The surface this nanobody covers is a largely helical patch on a bacterial ASCH domain-containing protein. Leucines, a valine and a tyrosine lie among aspartates and arginines, with loops forming the rim.

Target: MSFSITTEQIKSGTKDVTRRSGWIFLKPGDLIRPVLKAMGLRPGEKIQALRAPIRIVAVRREPLRAMLDDLDYGYDEVRREGYEGHAQYGHPDAWVRMFCASHKGATPDSLITRIEFEYTDIED

Starting nanobody: QVQLVESGGGLVQAEGSLRLSCLVSGDIFGISTVGWYRQAPGKQREFVARINSFGGPQYADSVRGRFTISKDNSKKTLYLQMGSLQPEDTAVYYCRLDSYRPYWGQGTQVTVSS

Computed backbone of the complex, before any changes:
Amino acid sequence: MSFSITTEQIKSGTKDVTRRSGWIFLKPGDLIRPVLKAMGLRPGEKIQALRAPIRIVAVRREPLRAMLDDLDYGYDEVRREGYEGHAQYGHPDAWVRMFCASHKGATPDSLITRIEFEYTDIED
Amino acid sequence: QVQLVESGGGLVQAEGSLRLSCLVSGDIFGISTVGWYRQAPGKQREFVARINSFGGPQYADSVRGRFTISKDNSKKTLYLQMGSLQPEDTAVYYCRLDSYRPYWGQGTQVTVSS
């Protein structure tokens, strides 16, 4: 799973939620390797692991607008996405706009996969 | 700088109407949730209504069906149309903008006489 935008939050362990348009088959207990870049690698470029695997804690589908409909939830989710204190995207409206701008066809009504995870020290 | 200036408060009879306005200085108005809160004497400040940057309104149960929130992005102005006013609506009404931090206006007094 790629974390190219929130790389430092993954390395430091300050992010524990990620929203994706896919990954609908993830289950609690699944182990996923966080990587810098999983796609668009140049010839000779290797996948760079960011840390030990993350363990999936919870997976659900919800409308993206859930973060706008309940601002307490929205601000907490911005924090869990690793954007607490971010000057531009550190609030629910701006975060949702950023998501929609980076995901073709996404709107606040779009169902997204909300993935909650925890960090592990598992070596492989 | 972000500044919020409320207007349109005053004294009104029960069952009457008022329209509040909030002028927002700053370019973040169109990308932020904006709303109204109120505080009656001796009470905590409570949520009244808000509208997200995509135009989705929300209301406290106590005002649903009586109050209408709206905004004009070109004028950077938030509105609250208050109808069927009751004495329990008496409060100072505050404009709030929710960005990476909250911004508050100074408030406008609404007094509903019986």

All structures and binding effects here come from computational prediction, not laboratory measurement. Numbering is sequential along each chain, not by an antibody scheme.

In the starting model, binder T33 and S53 hydrogen-bond to target D93, and S53 also bonds to target R97, against which binder I31 rests. Binder F54 sits among target L68, V96, R97 and P108. Binder N52 touches target L68, while binder R50, T33 and D98 meet target L71. Binder Q58 bonds to the backbone of target D69, and the backbone of binder S99 to target Y75. Each variant edits the parent, the best nanobody so far.

## Variant 1

The predicted affinity conferred by Q58K/Y100M/R101E trails the parent's. K58 loses the hydrogen bond to target D69 and only grazes it. M100 settles against target G90, while position 101 makes no lasting contact before or after. Binder R50 gains a bond to the target D69 backbone, and binder D98 trades target L71 for a bond to target Y75. No single edit can be blamed.

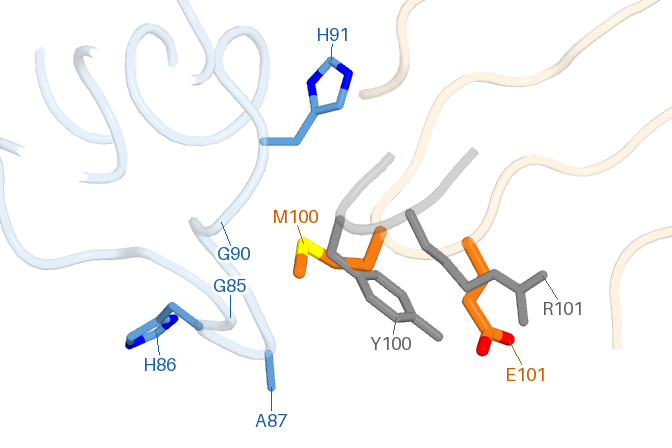
Y100M/R101E near target G85, H86, A87, G90 and H91, with old side chains gray, new ones orange and target residues blue. Throughout, dashed lines are the polar contacts of just the one model drawn; the text goes by what most predictions agree on, which may be fewer bonds.

## Variant 2

As a variant of the parent, I31F/S99W/Y100G is predicted to be a far weaker binder. It has no reliable placement, so its contacts cannot be read. Large rings may crowd the places where I31 meets target R97 and S99 meets target Y75.

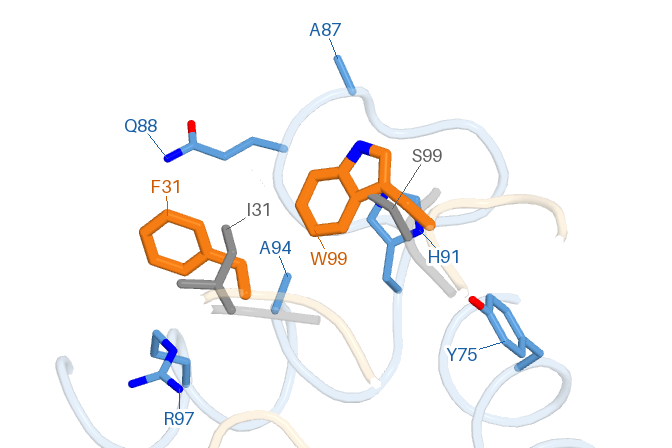
S99W/I31F with target Y75, H91, A94 and R97.

## Variant 3

I31V/S32F likely disfavors complex formation, by a wide predicted margin. The pose is uncertain. In the parent, S32 just brushes target H91 and D93, so a phenylalanine might intrude on the hydrogen bonds around that aspartate.

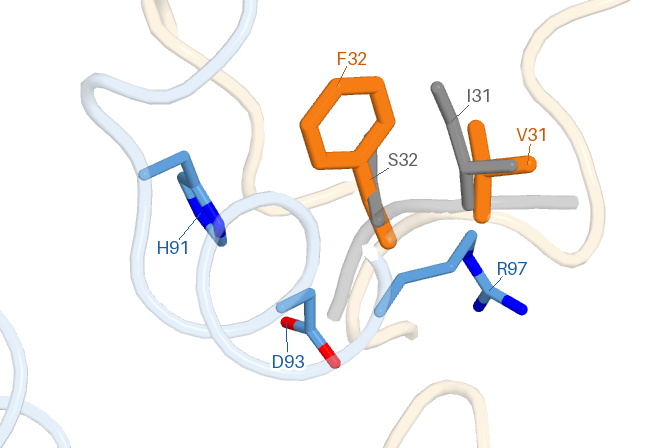
I31V/S32F with target H91, D93 and R97.

## Variant 4

The modelled affinity of S32V/Q58K falls far below the parent's, and no dependable pose emerges. Valine puts a branched, nonpolar group beside target D93, while lysine replaces the amide that bonds to target D69. Together with the preceding variant, this hints that position 32 prefers something small or polar.

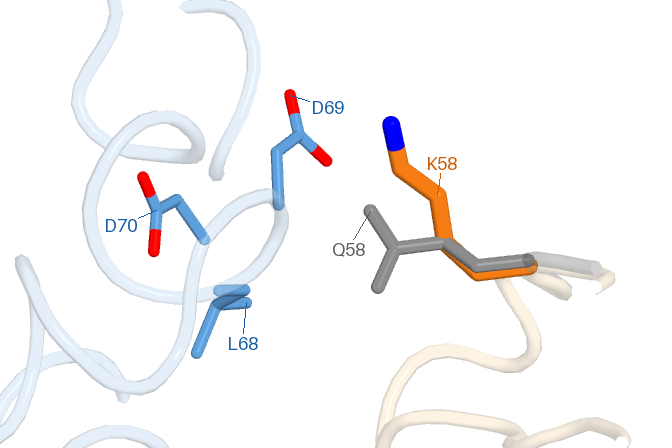
Q58K with target L68, D69 and D70.

## Variant 5

N52V/Q58Y/D98N makes a much weaker binder in the prediction. It alters the partners of target L68, D69 and L71 at once, and without a trustworthy structure their effects cannot be separated.

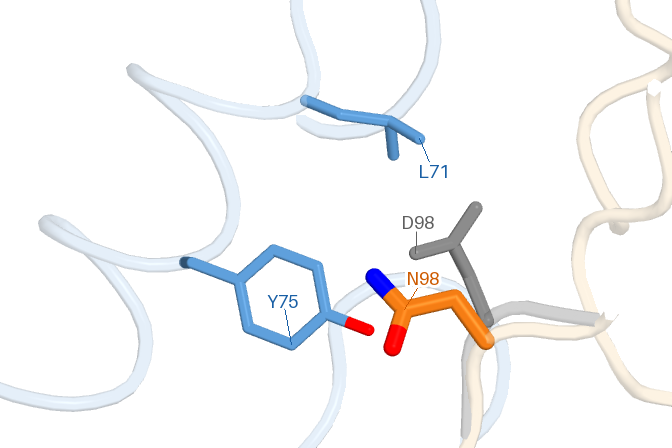
D98N, laid onto the parent's pose, with target L71 and Y75.

## Variant 6

S53N/D98F/S99V is expected to strongly disfavor complex formation. Its placement is unresolved. The parent's S53 bridges target D93 and R97, and a longer amide may not fit where that hydroxyl does, though either CDR3 edit could contribute.

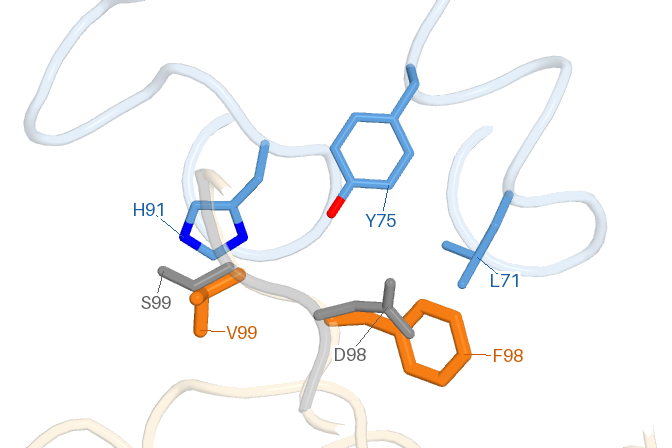
D98F/S99V, laid onto the parent's pose, with target L71, Y75 and H91.

## Variant 7

The computed affinity of I31V/N52F/Q58K lags far behind the parent's. No clear binding mode remains. Phenylalanine might seem a natural partner for target L68, but the space N52 occupies may be too tight for a ring.

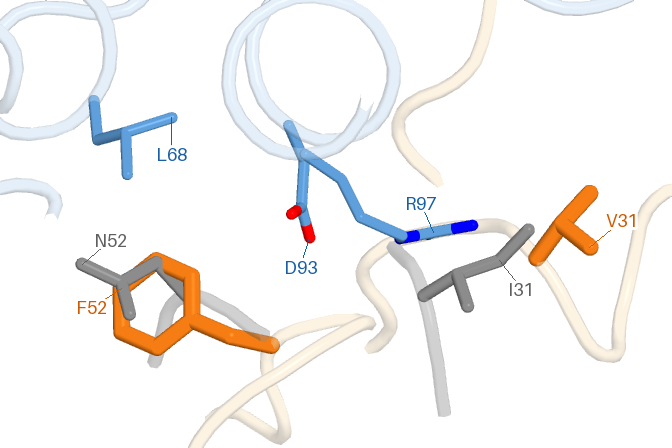
I31V/N52F with target L68, D93 and R97.

## Variant 8

Relative to the parent, I28L/N52W/R101L is a far weaker predicted binder, with no settled pose. Neither I28 nor R101 steadily touches the target in the parent, so suspicion falls on the bulk of W52 beside target L68.

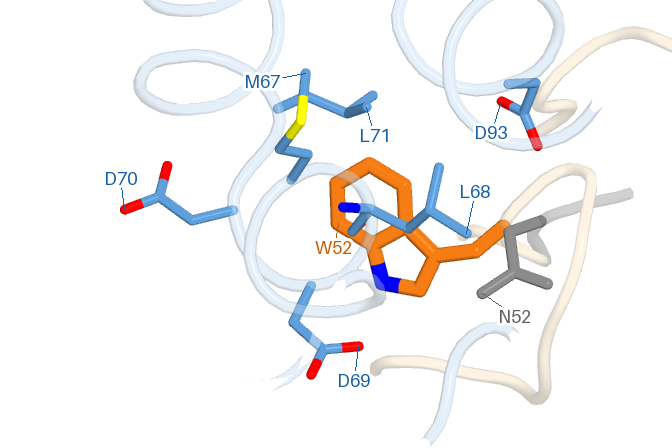
N52W, laid onto the parent's pose, with target L68, D69, L71 and D93.

## Variant 9

Q58K/D98A likely disfavors complex formation, according to the model. Alanine shortens a side chain that reaches target L71, and the glutamine bonded to target D69 is gone. Either could matter, but the new pose is too uncertain to tell.

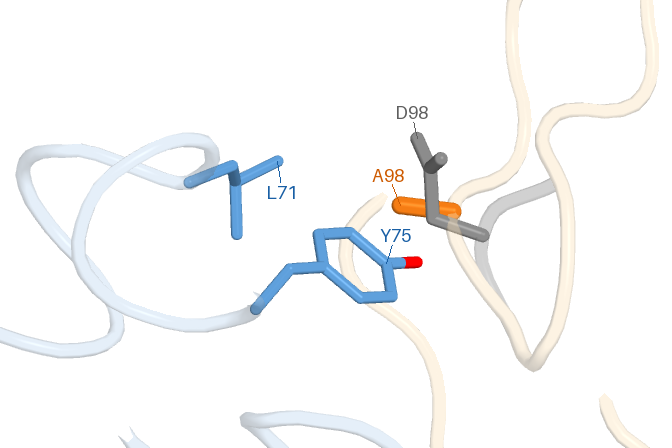
D98A with target L71 and Y75.

## Variant 10

The predicted affinity conferred by G56S/D98E far exceeds the parent's. One methylene longer than aspartate, E98 keeps target L71 and also reaches target Y75, both packing and hydrogen-bonding there. Binder Y100 now lies against target G85 and H86, although binder T33 leaves target L71. S56 makes no persistent contact, so E98 is the likelier cause. Both edits carry forward into the new parent.

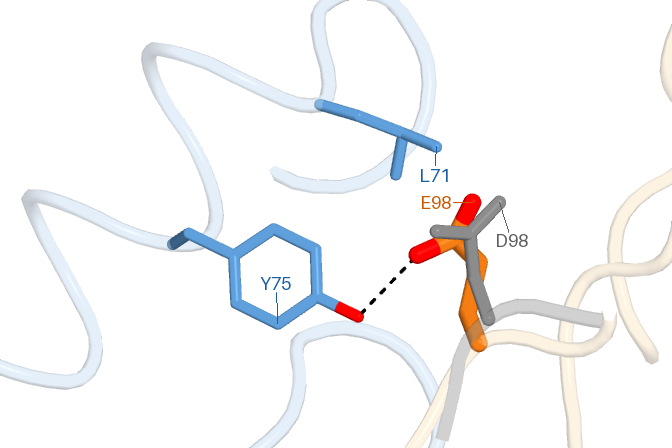
D98E with target L71 and Y75.

## Variant 11

G30S/Q58K/Y100M is modelled as about as effective a binder as the parent, which is retained. S30, like the glycine, only skims target R97, and M100 covers most of the target loop that tyrosine did. K58 still touches target D69 but loses the hydrogen bond; binder R50 picks one up there, perhaps compensating.

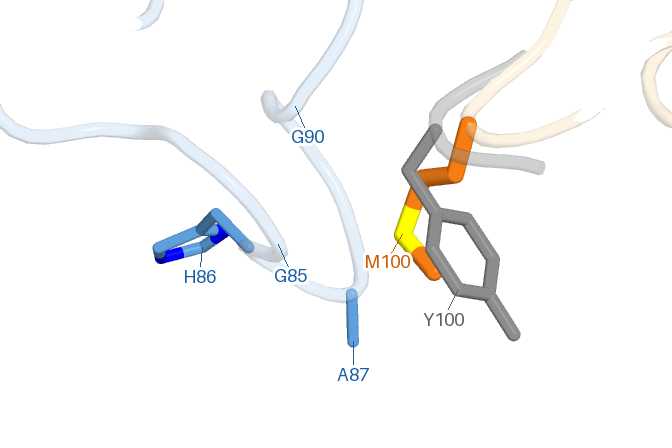
Y100M with target G85, H86, A87 and G90.

## Variant 12

Q58T/E98D is predicted to disfavor complex formation. D98 keeps target L71 but lets go of target Y75, and binder Y100 withdraws from target G85, H86 and A87. T58 hardly reaches target D69, though binder R50 bonds there. Since S56 remains, this supports the value of reach at position 98, with Q58T as a confounder.

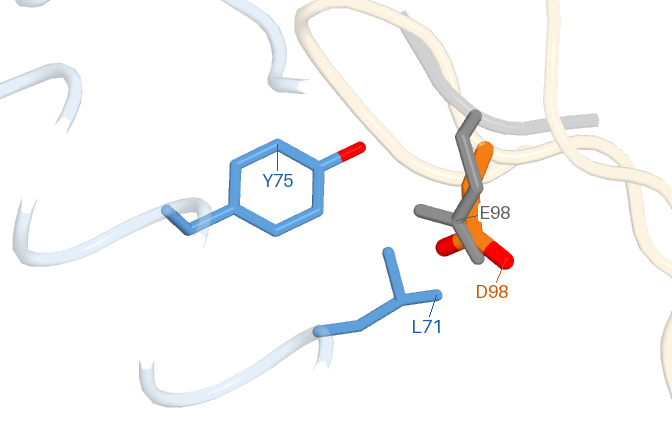
E98D with target L71 and Y75.

## Variant 13

With S99G/Y100K, computed affinity drops far below the parent's and the placement becomes unreliable. Glycine may loosen the backbone that bonds to target Y75, and lysine may cover the target loop around A87 poorly.

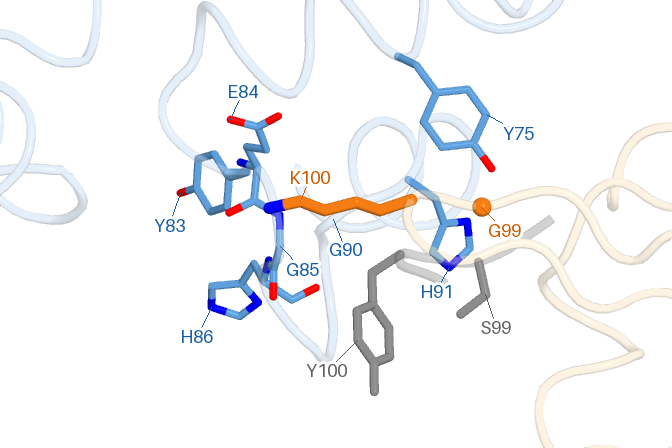
S99G/Y100K, laid onto the parent's pose, with target Y75, G85, H86 and G90.

## Variant 14

As a variant of the parent, I28L/Y100M is predicted to bind about equally well, and is not kept. Position 28 still has no stable contact. M100 lies along target G85, H86, A87 and G90 just as tyrosine does, suggesting that an aromatic ring is dispensable here.

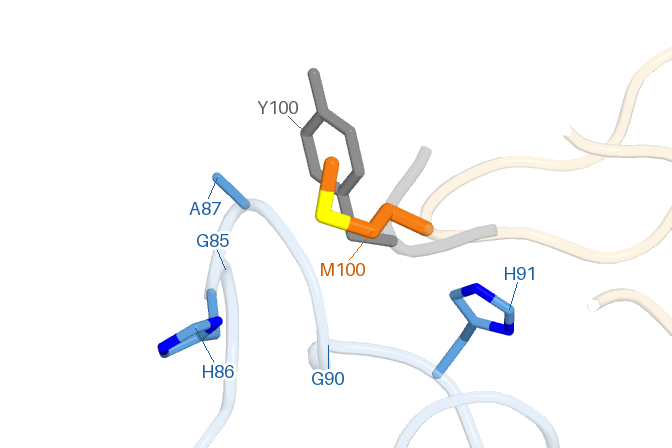
Y100M with target G85, H86, A87, G90 and H91.

## Variant 15

I31T/F54N is expected to weigh heavily against complex formation, and yields no credible pose. A small polar amide is probably a poor substitute for the ring seated among target L68, V96, R97 and P108. Threonine also makes position 31, beside target R97, more polar.

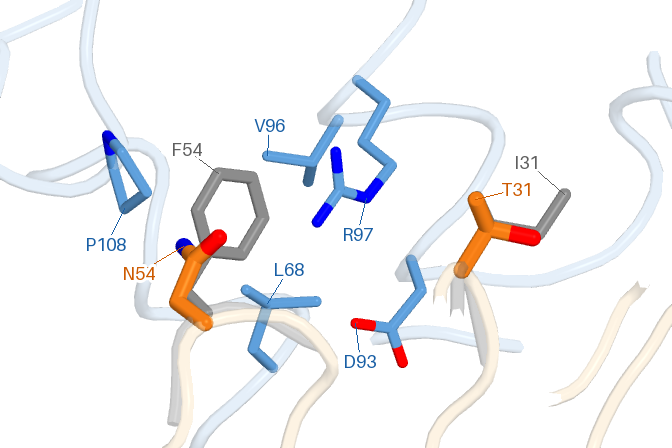
I31T/F54N, laid onto the parent's pose, with target L68, V96, R97 and P108.

## Variant 16

The modelled affinity of T33V/S53E/Q58M falls far short of the parent's. The geometry is undetermined, but all three edits replace hydrogen-bonding side chains. Target D93 loses its hydroxyl partners and would face a glutamate, which probably repels it.

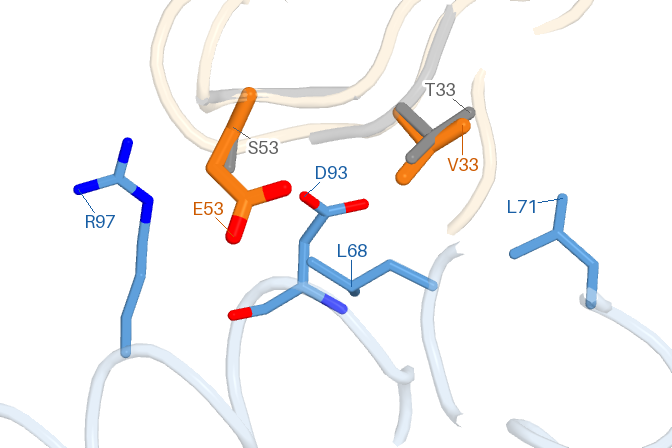
T33V/S53E, laid onto the parent's pose, with target L68, L71, D93 and R97.

## Variant 17

R50M/F54L is a much weaker binder by prediction, without a well-defined pose. Leucine is hydrophobic but may underfill the site around target V96. Replacing the arginine that lies against target L71 could matter just as much.

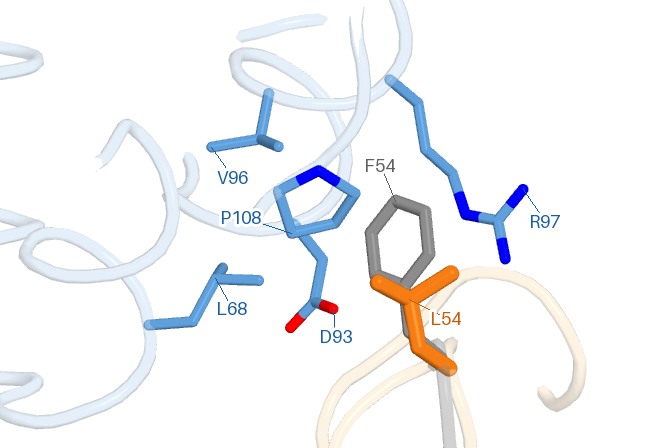
F54L, laid onto the parent's pose, with target L68, V96, R97 and P108.

## Variant 18

G30S/I31V/E98W likely favors complex formation, according to the model, and becomes the parent. W98 gives up the hydrogen bond to target Y75 but lies against both it and target L71, suggesting that a broad nonpolar face more than repays the loss. V31 keeps the contact with target R97, which S30 only brushes. Binder T33 regains target L71, while binder Y100 releases target G85 and H86. Tryptophan is the plausible driver, though it is not tested alone.

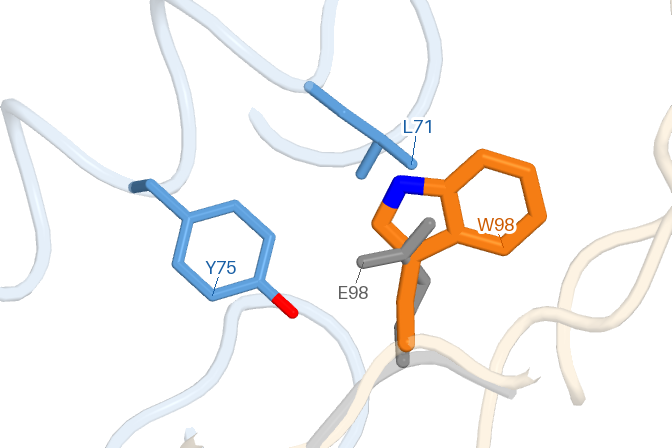
E98W with target L71 and Y75.

## Variant 19

The predicted affinity conferred by T33L/S53D/Y100F trails the parent's by a long way, and the pose is lost. Y100F removes only a hydroxyl. The likelier trouble is at target D93, where leucine cannot hydrogen-bond through its side chain and D53 would bring a like charge.

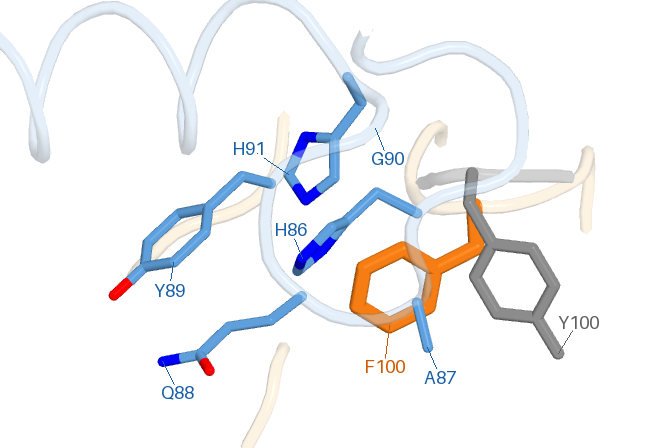
Y100F, laid onto the parent's pose, with target H86, A87, G90 and H91.

## What the predictions favor

The best design is variant 18, which differs from the start by G30S/I31V/G56S/D98W. It is predicted to bind far better than the starting nanobody, with a confidently modelled interface.

Final nanobody: QVQLVESGGGLVQAEGSLRLSCLVSGDIFSVSTVGWYRQAPGKQREFVARINSFGSPQYADSVRGRFTISKDNSKKTLYLQMGSLQPEDTAVYYCRLWSYRPYWGQGTQVTVSS

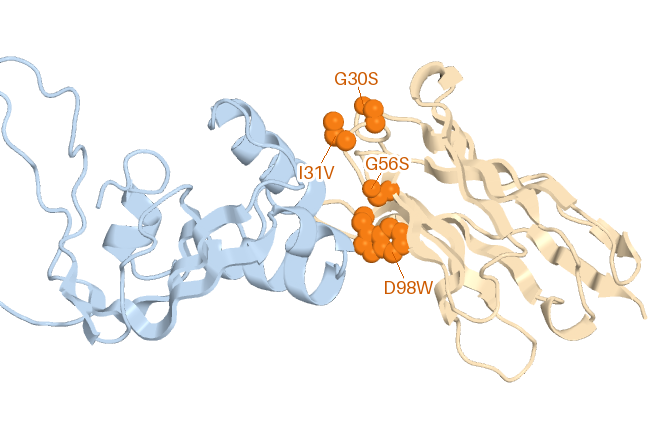
The final complex, target pale blue and binder pale orange, with side chains that differ from the start as orange spheres.

The predictions favor a polar center flanked by hydrophobic packing. Small hydroxyl side chains at binder 33 and 53 serve target D93, with S53 also holding target R97. On one side, binder F54 fills the site formed by target L68, V96, R97 and P108. On the other, binder 98 does best when it spans target L71 and Y75, as glutamate does and as tryptophan does in the best design.

Around these, the models accept isoleucine or valine at binder 31 and tyrosine or methionine at 100. Binder R50, Q58 and S99 are worth keeping for their contacts with target L71, D69 and Y75, although lysine at 58 is tolerated in one combination. They argue against acids at 53, nonpolar replacements at 32, 33 or 52, and smaller side chains at 54, with the caution that each of these appears only alongside other edits.